The binder covers a surface of helices and loops on 2-oxo-4-hydroxy-4-carboxy-5-ureidoimidazoline decarboxylase from Bacillales, where nonpolar patches lie among charged side chains. It is a 63-residue minibinder with two helices and a short tail. Nothing here is measured in a lab: all structures and outcomes are computed predictions.

Target sequence: MKVTSVNEKMNASNTEQFKEMFGEIFEHSPWIAQKAAEAKPFNSVEEAFETMKKIVEEANYEEQLALILEHPELGKRIKMSAASVREQNGARLDSLSPEEFDVFTATNKAYMEKFEFPFIIAVAGKNKQDILQAMKERLNNSRETEFETALQQIYQIARLRFNAIIENLASEESKF

Starting binder, the first lead: MKKKKLSPKERVKELSERYRKKKDEMFDELQKAKKEYIENGIDKELYEYLMEEFLYFIIYNYP

The two are predicted to dock like this:
């Protein structure tokens, strides 16, 4: 399916179908896609994304803060059993030394004490050293600047998720 | 707590407490595994796994 055909499918969808397609590009925040569905028809898939971004930009402070707080979800996987971990190879190993890890966690602790919301960063093309440096630099921001920075990172993450959804929908045209 | 629907302010409070509680749980388990590894030379793989999971939790990202 071409991207143009994806736009037509998107515009033909009802609100629930639209939420099924796009409700999770902002973590656990399908209300954004639900509101965006009211603006159909879109002239392009890009317009659909920009509509969802604008809904977040125009949301009130508590709605934006809740969005930031929804994004750290991977922790629910932390309780994979110790026995299960020991049965697996060490293929998931992190490259940080214990000393580097201590610096990382101390820096994150300072971040959380200052801003009281999680550190959010789009990590494409960054290694863990780049991420630590970014956290140290952003720790110097005012809370207002850092809140906006966190939202900008969420928009980048949402863009990546959106693009993946569009590509999946485009590829659903069957191969003969 | 399972509420049917929360105001944005109530949701922020619930999410903040949930995040702090989960982070503390993960950090405590990680520190226990670190202690076993450093002191006893055991569970290195568990320590490294929990370290990676904690890093992903405190640094939200999309792969």
């Amino acid at each position: 399916m071409k991207v143009t055909s994806v736009n037509e499918k998107m515009n033909a969808s009802n609100t629930e179908q639209f939420k099924e397609m796009f409700g999770e590009i902002f973590e656990h925040s399908p209300w954004i896609a639900q509101k965006a569905a009211e603006a159909k028809p879109f002239n392009s898939v890009e317009e659909a994304f920009e509509t969802m971004k604008k809904i977040v930009e125009e949301a009130n402070y508590e709605e934006q803060l809740a969005l930031i707080l929804e994004h750290p979800e991977l922790g629910k996987r932390i309780k994979m059993s110790a026995a299960s971990v020991r049965e697996q190879n060490g293929a998931r190993l992190d490259s940080l030394s214990p000393e580097e890890f201590d610096v990382f966690t101390a820096t994150n602790k300072a971040y959380m004490e200052k801003f009281e919301f999680p550190f959010i960063i789009a990590v494409a093309g960054k290694n863990k050293q780049d991420i630590l440096q970014a956290m140290k630099e952003r720790l110097n921001n005012s809370r207002e600047t850092e809140f906006e920075t966190a939202l900008q990172q969420i928009y980048q993450i949402a863009r990546l998720r959106f693009n993946a959804i569009i590509e999946n929908l485009a590829s659903e045209e069957s191969k003969f | 707590m399972k509420k049917k629907k929360l105001s944005p302010k109530e949701r922020v409070k619930e999410l903040s407490e949930r995040y702090r509680k989960k982070k503390d749980e993960m950090f405590d388990e990680l520190q226990k595994a670190k202690k076993e590894y450093i002191e006893n030379g055991i569970d290195k793989e568990l320590y490294e796994y929990l370290m990676e999971e904690f890093l992903y939790f405190i640094i939200y990202n999309y792969p």

Each candidate makes replacements in the current lead and is compared with it.

## Candidate 1: L55I, F57V

In the binder's second helix, Leu55 rests against the target's Leu96, Phe101 and Phe104, and Phe57 against Pro72. Computed binding goes down. Ile55 keeps the same partners, but Val57 has none, so losing the ring's reach is a plausible cause.

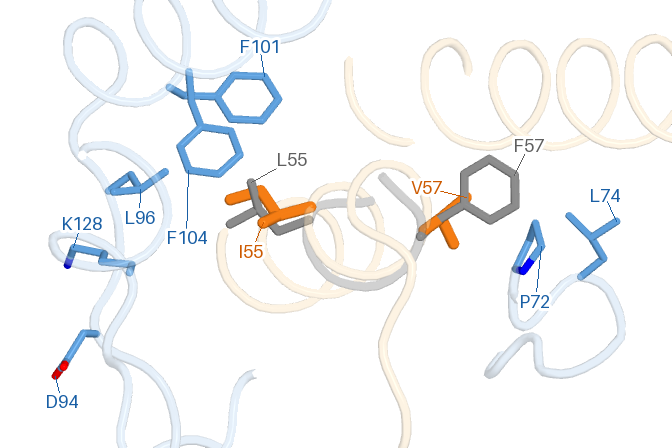
L55I and F57V near target Pro72, Leu96, Phe101 and Phe104, with old side chains gray, new ones orange and target residues blue. These views use one predicted model apiece and draw its polar contacts as dashes; only those that persist from model to model count as bonds in the text.

## Candidate 2: I58F, I59F

Binder Ile58 touches the target's Asn108, while Ile59 sits among Phe104, Phe119 and Ile131. The modelled interaction gets weaker. Phe59 also reaches Met135, but the binder shifts and its Lys23 loses a hydrogen bond to Asn108. Two adjacent rings may be too bulky here.

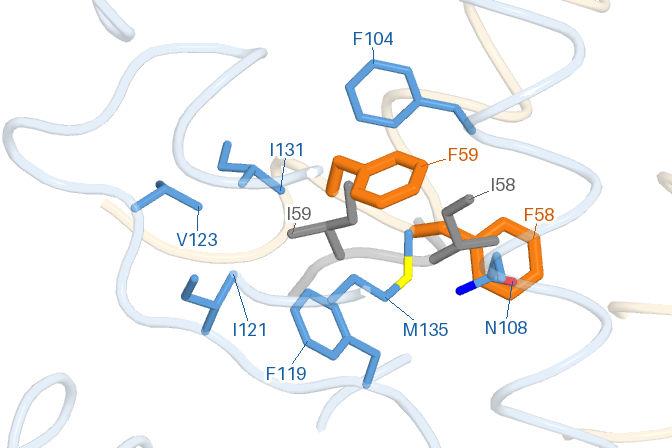
I58F and I59F with target Phe104, Asn108, Phe119, Ile131 and Met135.

## Candidate 3: D43E, E45R, E48L

These three acidic residues, around the start of the binder's second helix, have no lasting target partners. Predicted affinity is lower, and the binder cannot be placed reliably. The contacts offer no explanation.

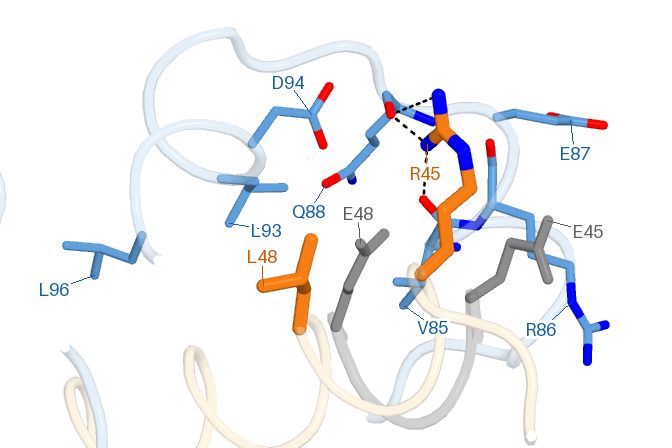
E45R and E48L near target Val85, Arg86, Gln88 and Asp94.

## Candidate 4: L46M, Y62T

Binder Leu46 makes no regular contact, and Tyr62 in the tail lies against the target's Leu160 and Arg161. Computed binding is about unchanged, and the current lead stays. Met46 grazes Ala82 and Thr62 keeps only Arg161, suggesting that the ring is dispensable at this stage.

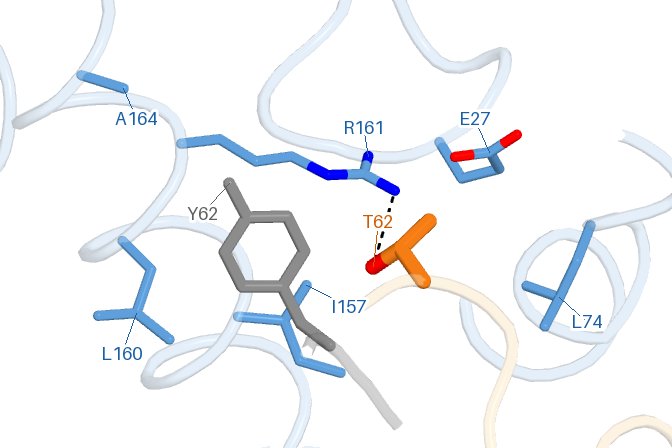
Y62T with target Leu160 and Arg161.

## Candidate 5: Y47F, L55V, Y60G

Binder Tyr47 brushes the target's Pro98 and Phe101, and Leu55 meets Leu96, Phe101 and Phe104. Tyr60 contacts His71, Pro72, Ile120 and Ile157, and hydrogen-bonds to Arg161 and the Ile121 backbone.

This candidate outperforms in silico and becomes the current lead. Phe47 has no partner, Val55 keeps only Phe104, and Gly60 only skims the surface. Binder Ile59 takes over the backbone bond to Ile121. A flexible glycine may let the tail settle differently, though its effect is not isolated.

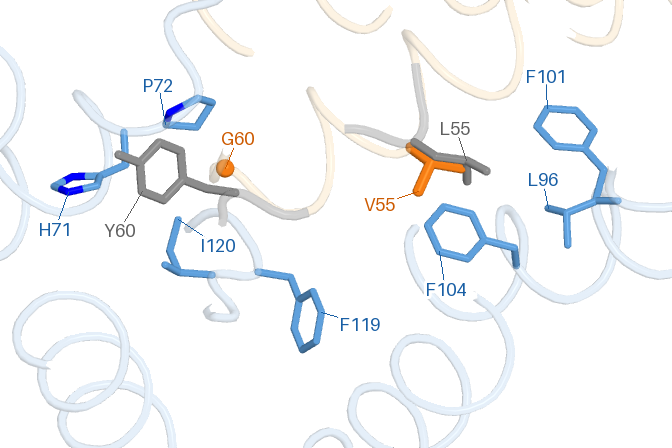
Y60G and L55V with target His71, Pro72, Phe104 and Ile120.

## Candidate 6: V12L, I59M

Val12, in the binder's first helix, touches the target's Glu62, Leu65, Ala66 and Leu69. Ile59 now contacts Phe119, Ile121, Val123 and Ile131. The pair is predicted to weaken binding. Leu12 loses Leu69 and Met59 loses Phe119, so these longer side chains may fit their nonpolar sites less well.

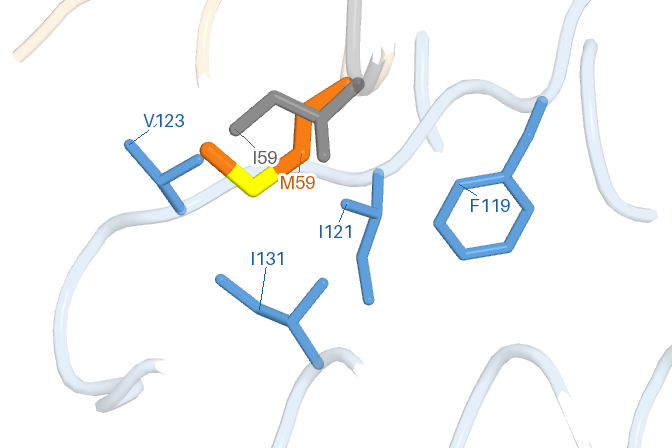
I59M with target Phe119, Ile121, Val123 and Ile131.

## Candidate 7: F47H, G60R

Binder Phe47 has no regular partner, and Gly60 lies lightly against the target's His71, Pro72, Phe119 and Ile120. Computed binding goes down sharply, leaving no dependable placement. A long, charged arginine may not fit where glycine sits, although His47 could contribute.

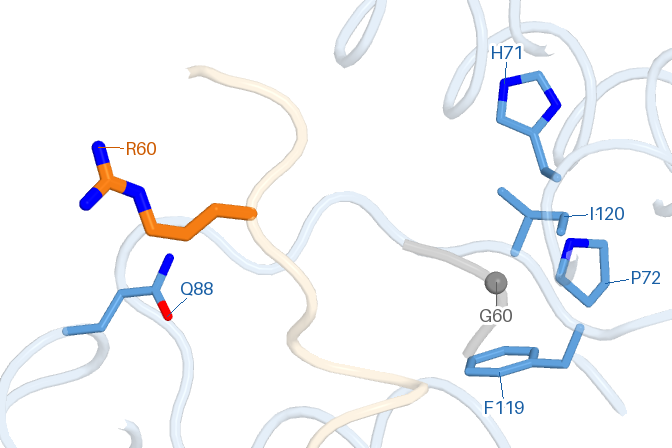
G60R laid onto the earlier design's pose, near target His71, Pro72, Phe119 and Ile120.

## Candidate 8: R18Y, K22L

On the binder's first helix, Arg18 brushes the target's Glu73 and Lys22 brushes Leu74. The candidate underperforms in silico. Leu22 settles against Leu74, but Tyr18 finds no partner. Removing two positive charges near Glu73 may cost more than the nonpolar contact returns.

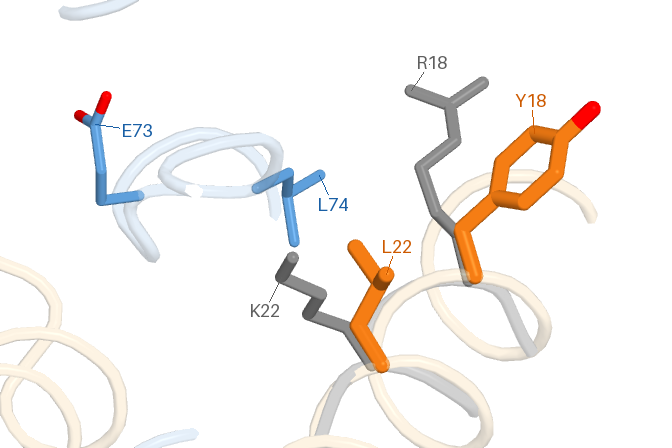
K22L and R18Y with target Glu73 and Leu74.

## Candidate 9: K34S, I59L

Binder Lys34 forms a salt bridge with the target's Asp102, and Ile59 occupies the patch around Phe119 and Ile121. Predicted affinity is much lower, and the binder's position becomes uncertain. Serine cannot make that bridge and leucine branches differently, so either could be responsible.

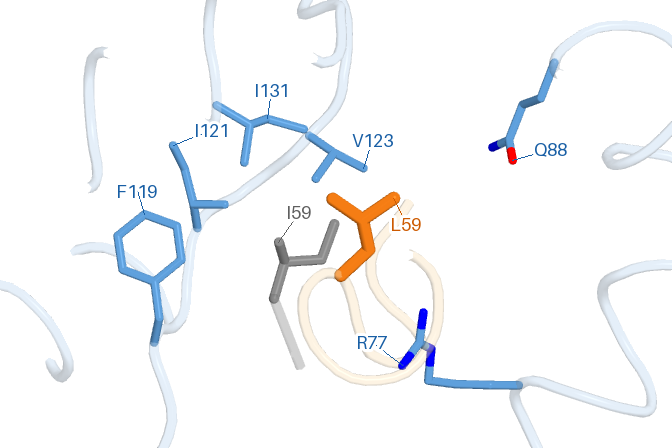
I59L with target Phe119, Ile121, Val123 and Ile131.

## Candidate 10: F57Y, I59T

Binder Phe57 lies against the target's Pro72 and Leu74, while Ile59 has its nonpolar partners and backbone bond to Ile121. The modelled interaction gets far weaker. Tyr57 keeps both contacts, but Thr59 loses Phe119 and the backbone bond, and binder Lys23 lets go of Asn108. New hydroxyls may be costly in these nonpolar surroundings, though neither is tested alone.

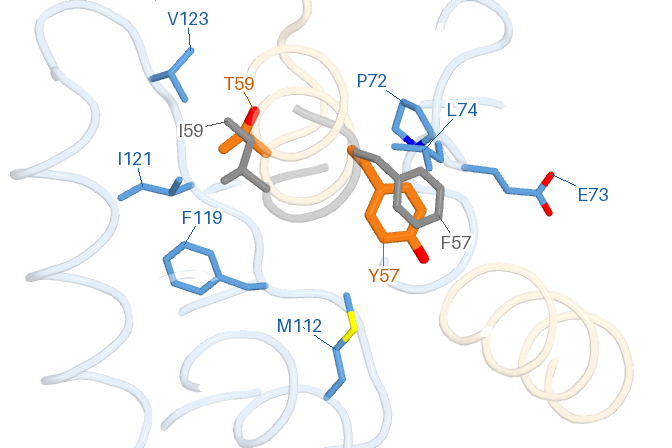
I59T and F57Y with target Pro72, Leu74, Phe119 and Ile121.

## Candidate 11: E52L, I58V

Binder Glu52 has no lasting partner, and Ile58 touches the target's Phe104 and Asn108. Predicted affinity is about the same, so neither replacement is kept. Leu52 reaches Leu93, and Val58 holds both contacts, suggesting that a smaller branched side chain suffices there.

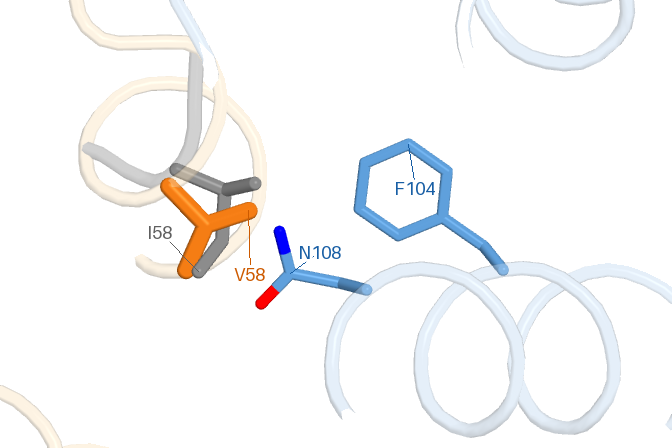
I58V with target Phe104 and Asn108.

## Candidate 12: Y37F, E48R

Binder Tyr37 grazes the target's Pro98, and Glu48 rests against Ser95. Computed binding goes down. Neither new residue finds a partner, and binder Lys23 trades its Asn108 hydrogen bond for contact with Met112. These losses may account for the drop.

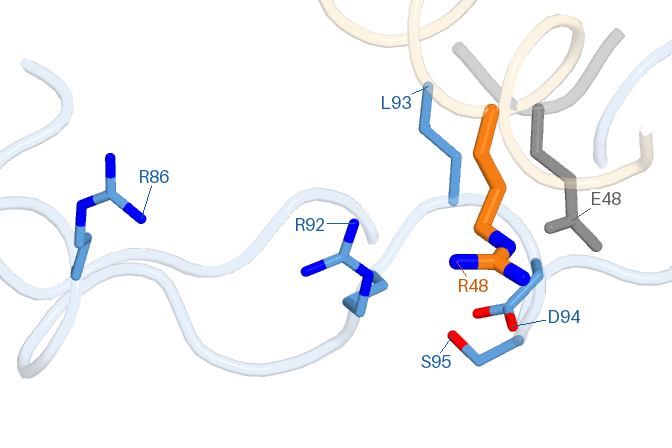
E48R near target Arg92, Asp94 and Ser95.

## Candidate 13: I38V, Y49K, I59T

Binder Ile38 touches the target's Pro98, Tyr49 touches Met80, and Ile59 sits in the Phe119 patch. The modelled interaction holds roughly level, and the current lead stays. Val38 keeps Pro98, and Lys49 loses Met80. Thr59 gives up Val123 and Ile131 but this time retains Phe119 and the Ile121 backbone bond. Threonine alone is therefore unlikely to explain candidate 10's large drop.

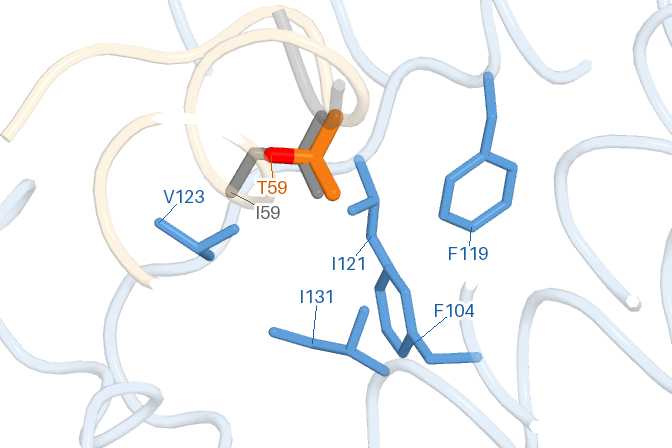
I59T with target Phe119, Ile121, Val123 and Ile131.

## Candidate 14: M51A, Y56E

In the binder's second helix, Met51 contacts the target's Leu96 and Phe101, and Tyr56 lies against Arg77. Together the replacements are predicted to strengthen binding, and both pass into the current lead.

Ala51 keeps only Phe101, and Glu56 has no regular partner. Binder Ile59 loses its backbone bond, but Arg18 gains Leu74 and Lys22 hydrogen-bonds to the backbone of the target's Glu73 and Gly75. Shedding bulk may let the first helix sit closer to this loop.

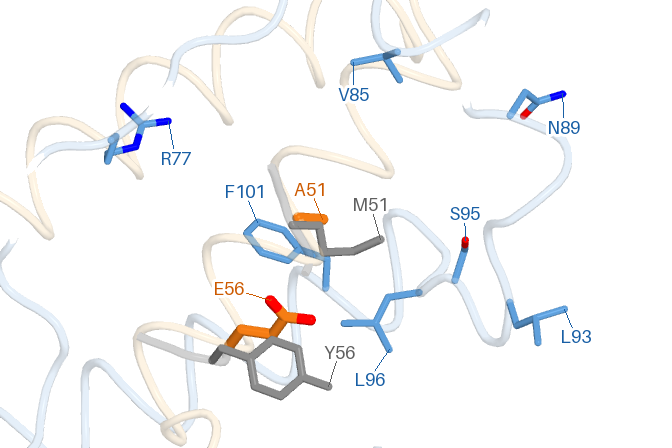
M51A and Y56E with target Arg77, Leu96 and Phe101.

## Candidate 15: Y19F, Q31I, L46Y

Binder Tyr19 nestles among the target's Pro72, Leu74, Met112 and Pro118. Gln31 brushes Phe101, and Leu46 touches Ala82. Predicted affinity is lower. Phe19 loses Leu74, Ile31 and Tyr46 have no partners, and binder Lys22 loses both bonds to the target backbone. A looser hold on that loop is a likely contributor.

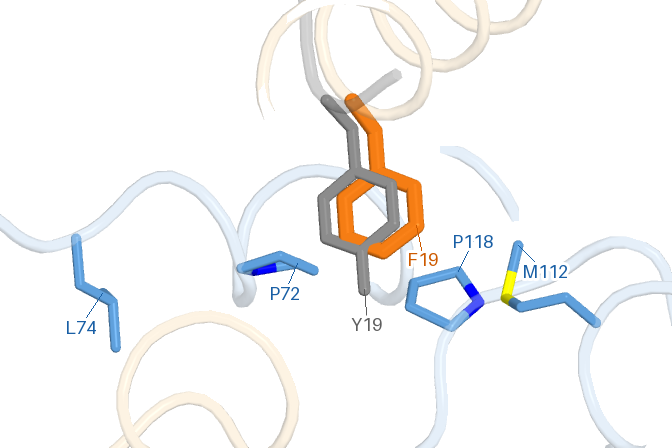
Y19F with target Pro72, Leu74, Met112 and Pro118.

## Candidate 16: K23Q, E48R

Binder Lys23 hydrogen-bonds to the target's Asn108, and Glu48 touches Ser95. Computed binding goes up, making this the current lead.

Gln23 keeps the hydrogen bond without a charge. Arg48 meets the target's Asn89, binder Glu45 hydrogen-bonds to that same residue, and Tyr49 gains Gln88. This added anchoring of the second helix may explain the gain. Arg48 found no partner in candidate 12, so its value seems to depend on the surrounding sequence.

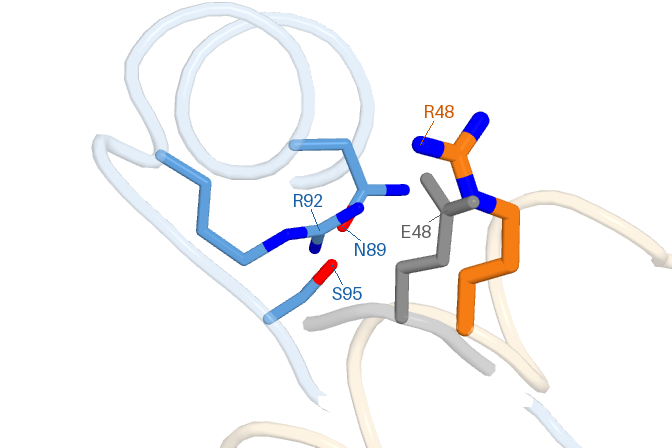
E48R with target Asn89, Arg92 and Ser95.

## Candidate 17: S16K, Y19R

Binder Ser16 grazes the target's Leu69, and Tyr19 sits among Pro72, Leu74, Met112 and Pro118. The candidate underperforms in silico by a wide margin. Lys16 gains a salt bridge to Glu116 and Arg19 bonds to the His71 backbone, but Pro72 and Met112 are lost, as are binder Lys22's bonds to the loop. A charged chain probably substitutes poorly for a ring on this nonpolar patch.

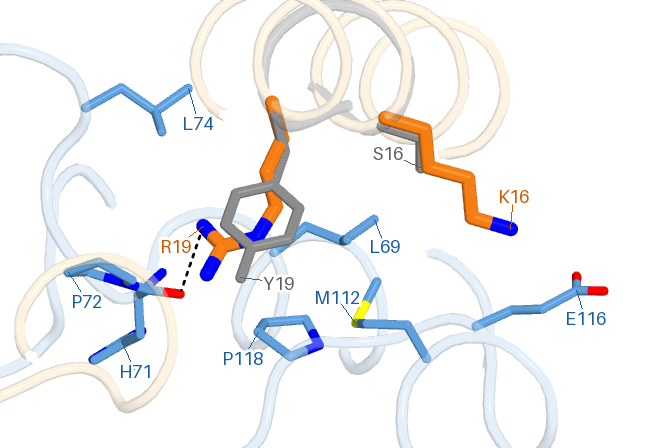
Y19R and S16K with target Leu69, His71, Pro72, Met112 and Glu116.

## Candidate 18: S16K, P63Q

Binder Ser16 again starts in light contact with the target's Leu69. Terminal Pro63 rests on Ile157, Leu160 and Arg161 and forms a backbone hydrogen bond with Val123. The modelled interaction gets weaker, so the current lead stays. Lys16 again bridges to Glu116, but Gln63 only skims the surface, and binder Glu45 loses its bonds to Asn89. Proline's rigid ring may help seat the tail, though Lys16 could share the cost.

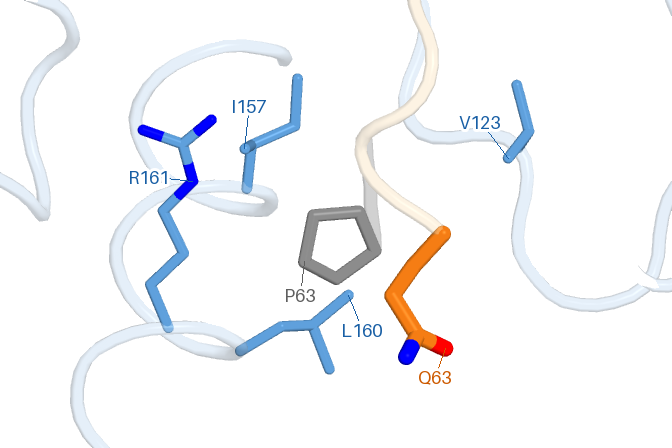
P63Q with target Val123, Ile157, Leu160 and Arg161.

## The resulting design

Candidate 16 is the best overall, carrying K23Q, Y47F, E48R, M51A, L55V, Y56E and Y60G. Its predicted binding is far stronger than the starting binder's, and its interface is modelled with confidence.

Final sequence: MKKKKLSPKERVKELSERYRKKQDEMFDELQKAKKEYIENGIDKELFRYLAEEFVEFIIGNYP

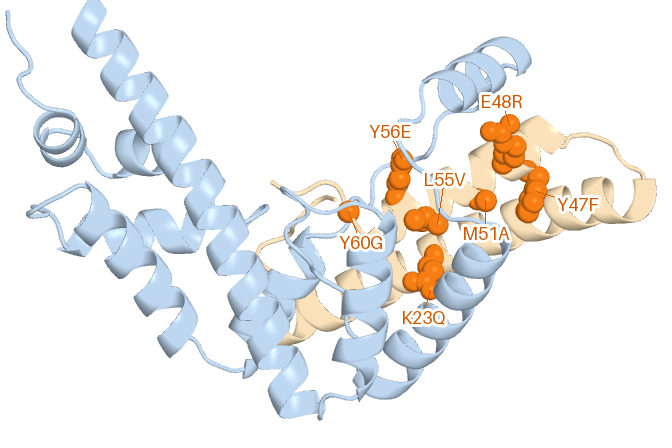
The whole final complex, with the target pale blue, the binder pale orange and side chains that differ from the start as orange spheres.

## What this target wants

The predictions favor nonpolar side chains along the middle of the interface. Binder Val12 and Leu15 cover the target's Leu69, Tyr19 covers the Pro72 and Met112 patch, and Phe57 meets Leu74. Ala51, Phe54, Val55, Ile58 and Ile59 line the target's Phe101 and Phe104. In the tail, they favor flexible Gly60 and compact Pro63, which rests on the target's Ile157 and Leu160.

Around this core, the favored design offers polar partners. Binder Lys22 bonds to the backbone of the target's Glu73 and Gly75, Gln23 to Asn108, and Glu45 to Asn89, with Arg48 alongside. Salt bridges join binder Arg11 to target Glu70, Glu29 to Arg77, and Glu52 and Glu56 to Lys128.

The predictions argue against arginine at binder positions 19 and 60, two rings at 58 and 59, and replacing Lys22, Phe57 or Pro63. No candidate that replaces Ile59 improves computed binding. Both gains that shrink side chains suggest that fit matters more than bulk. Because every candidate combines replacements, each preference for a single position remains an inference.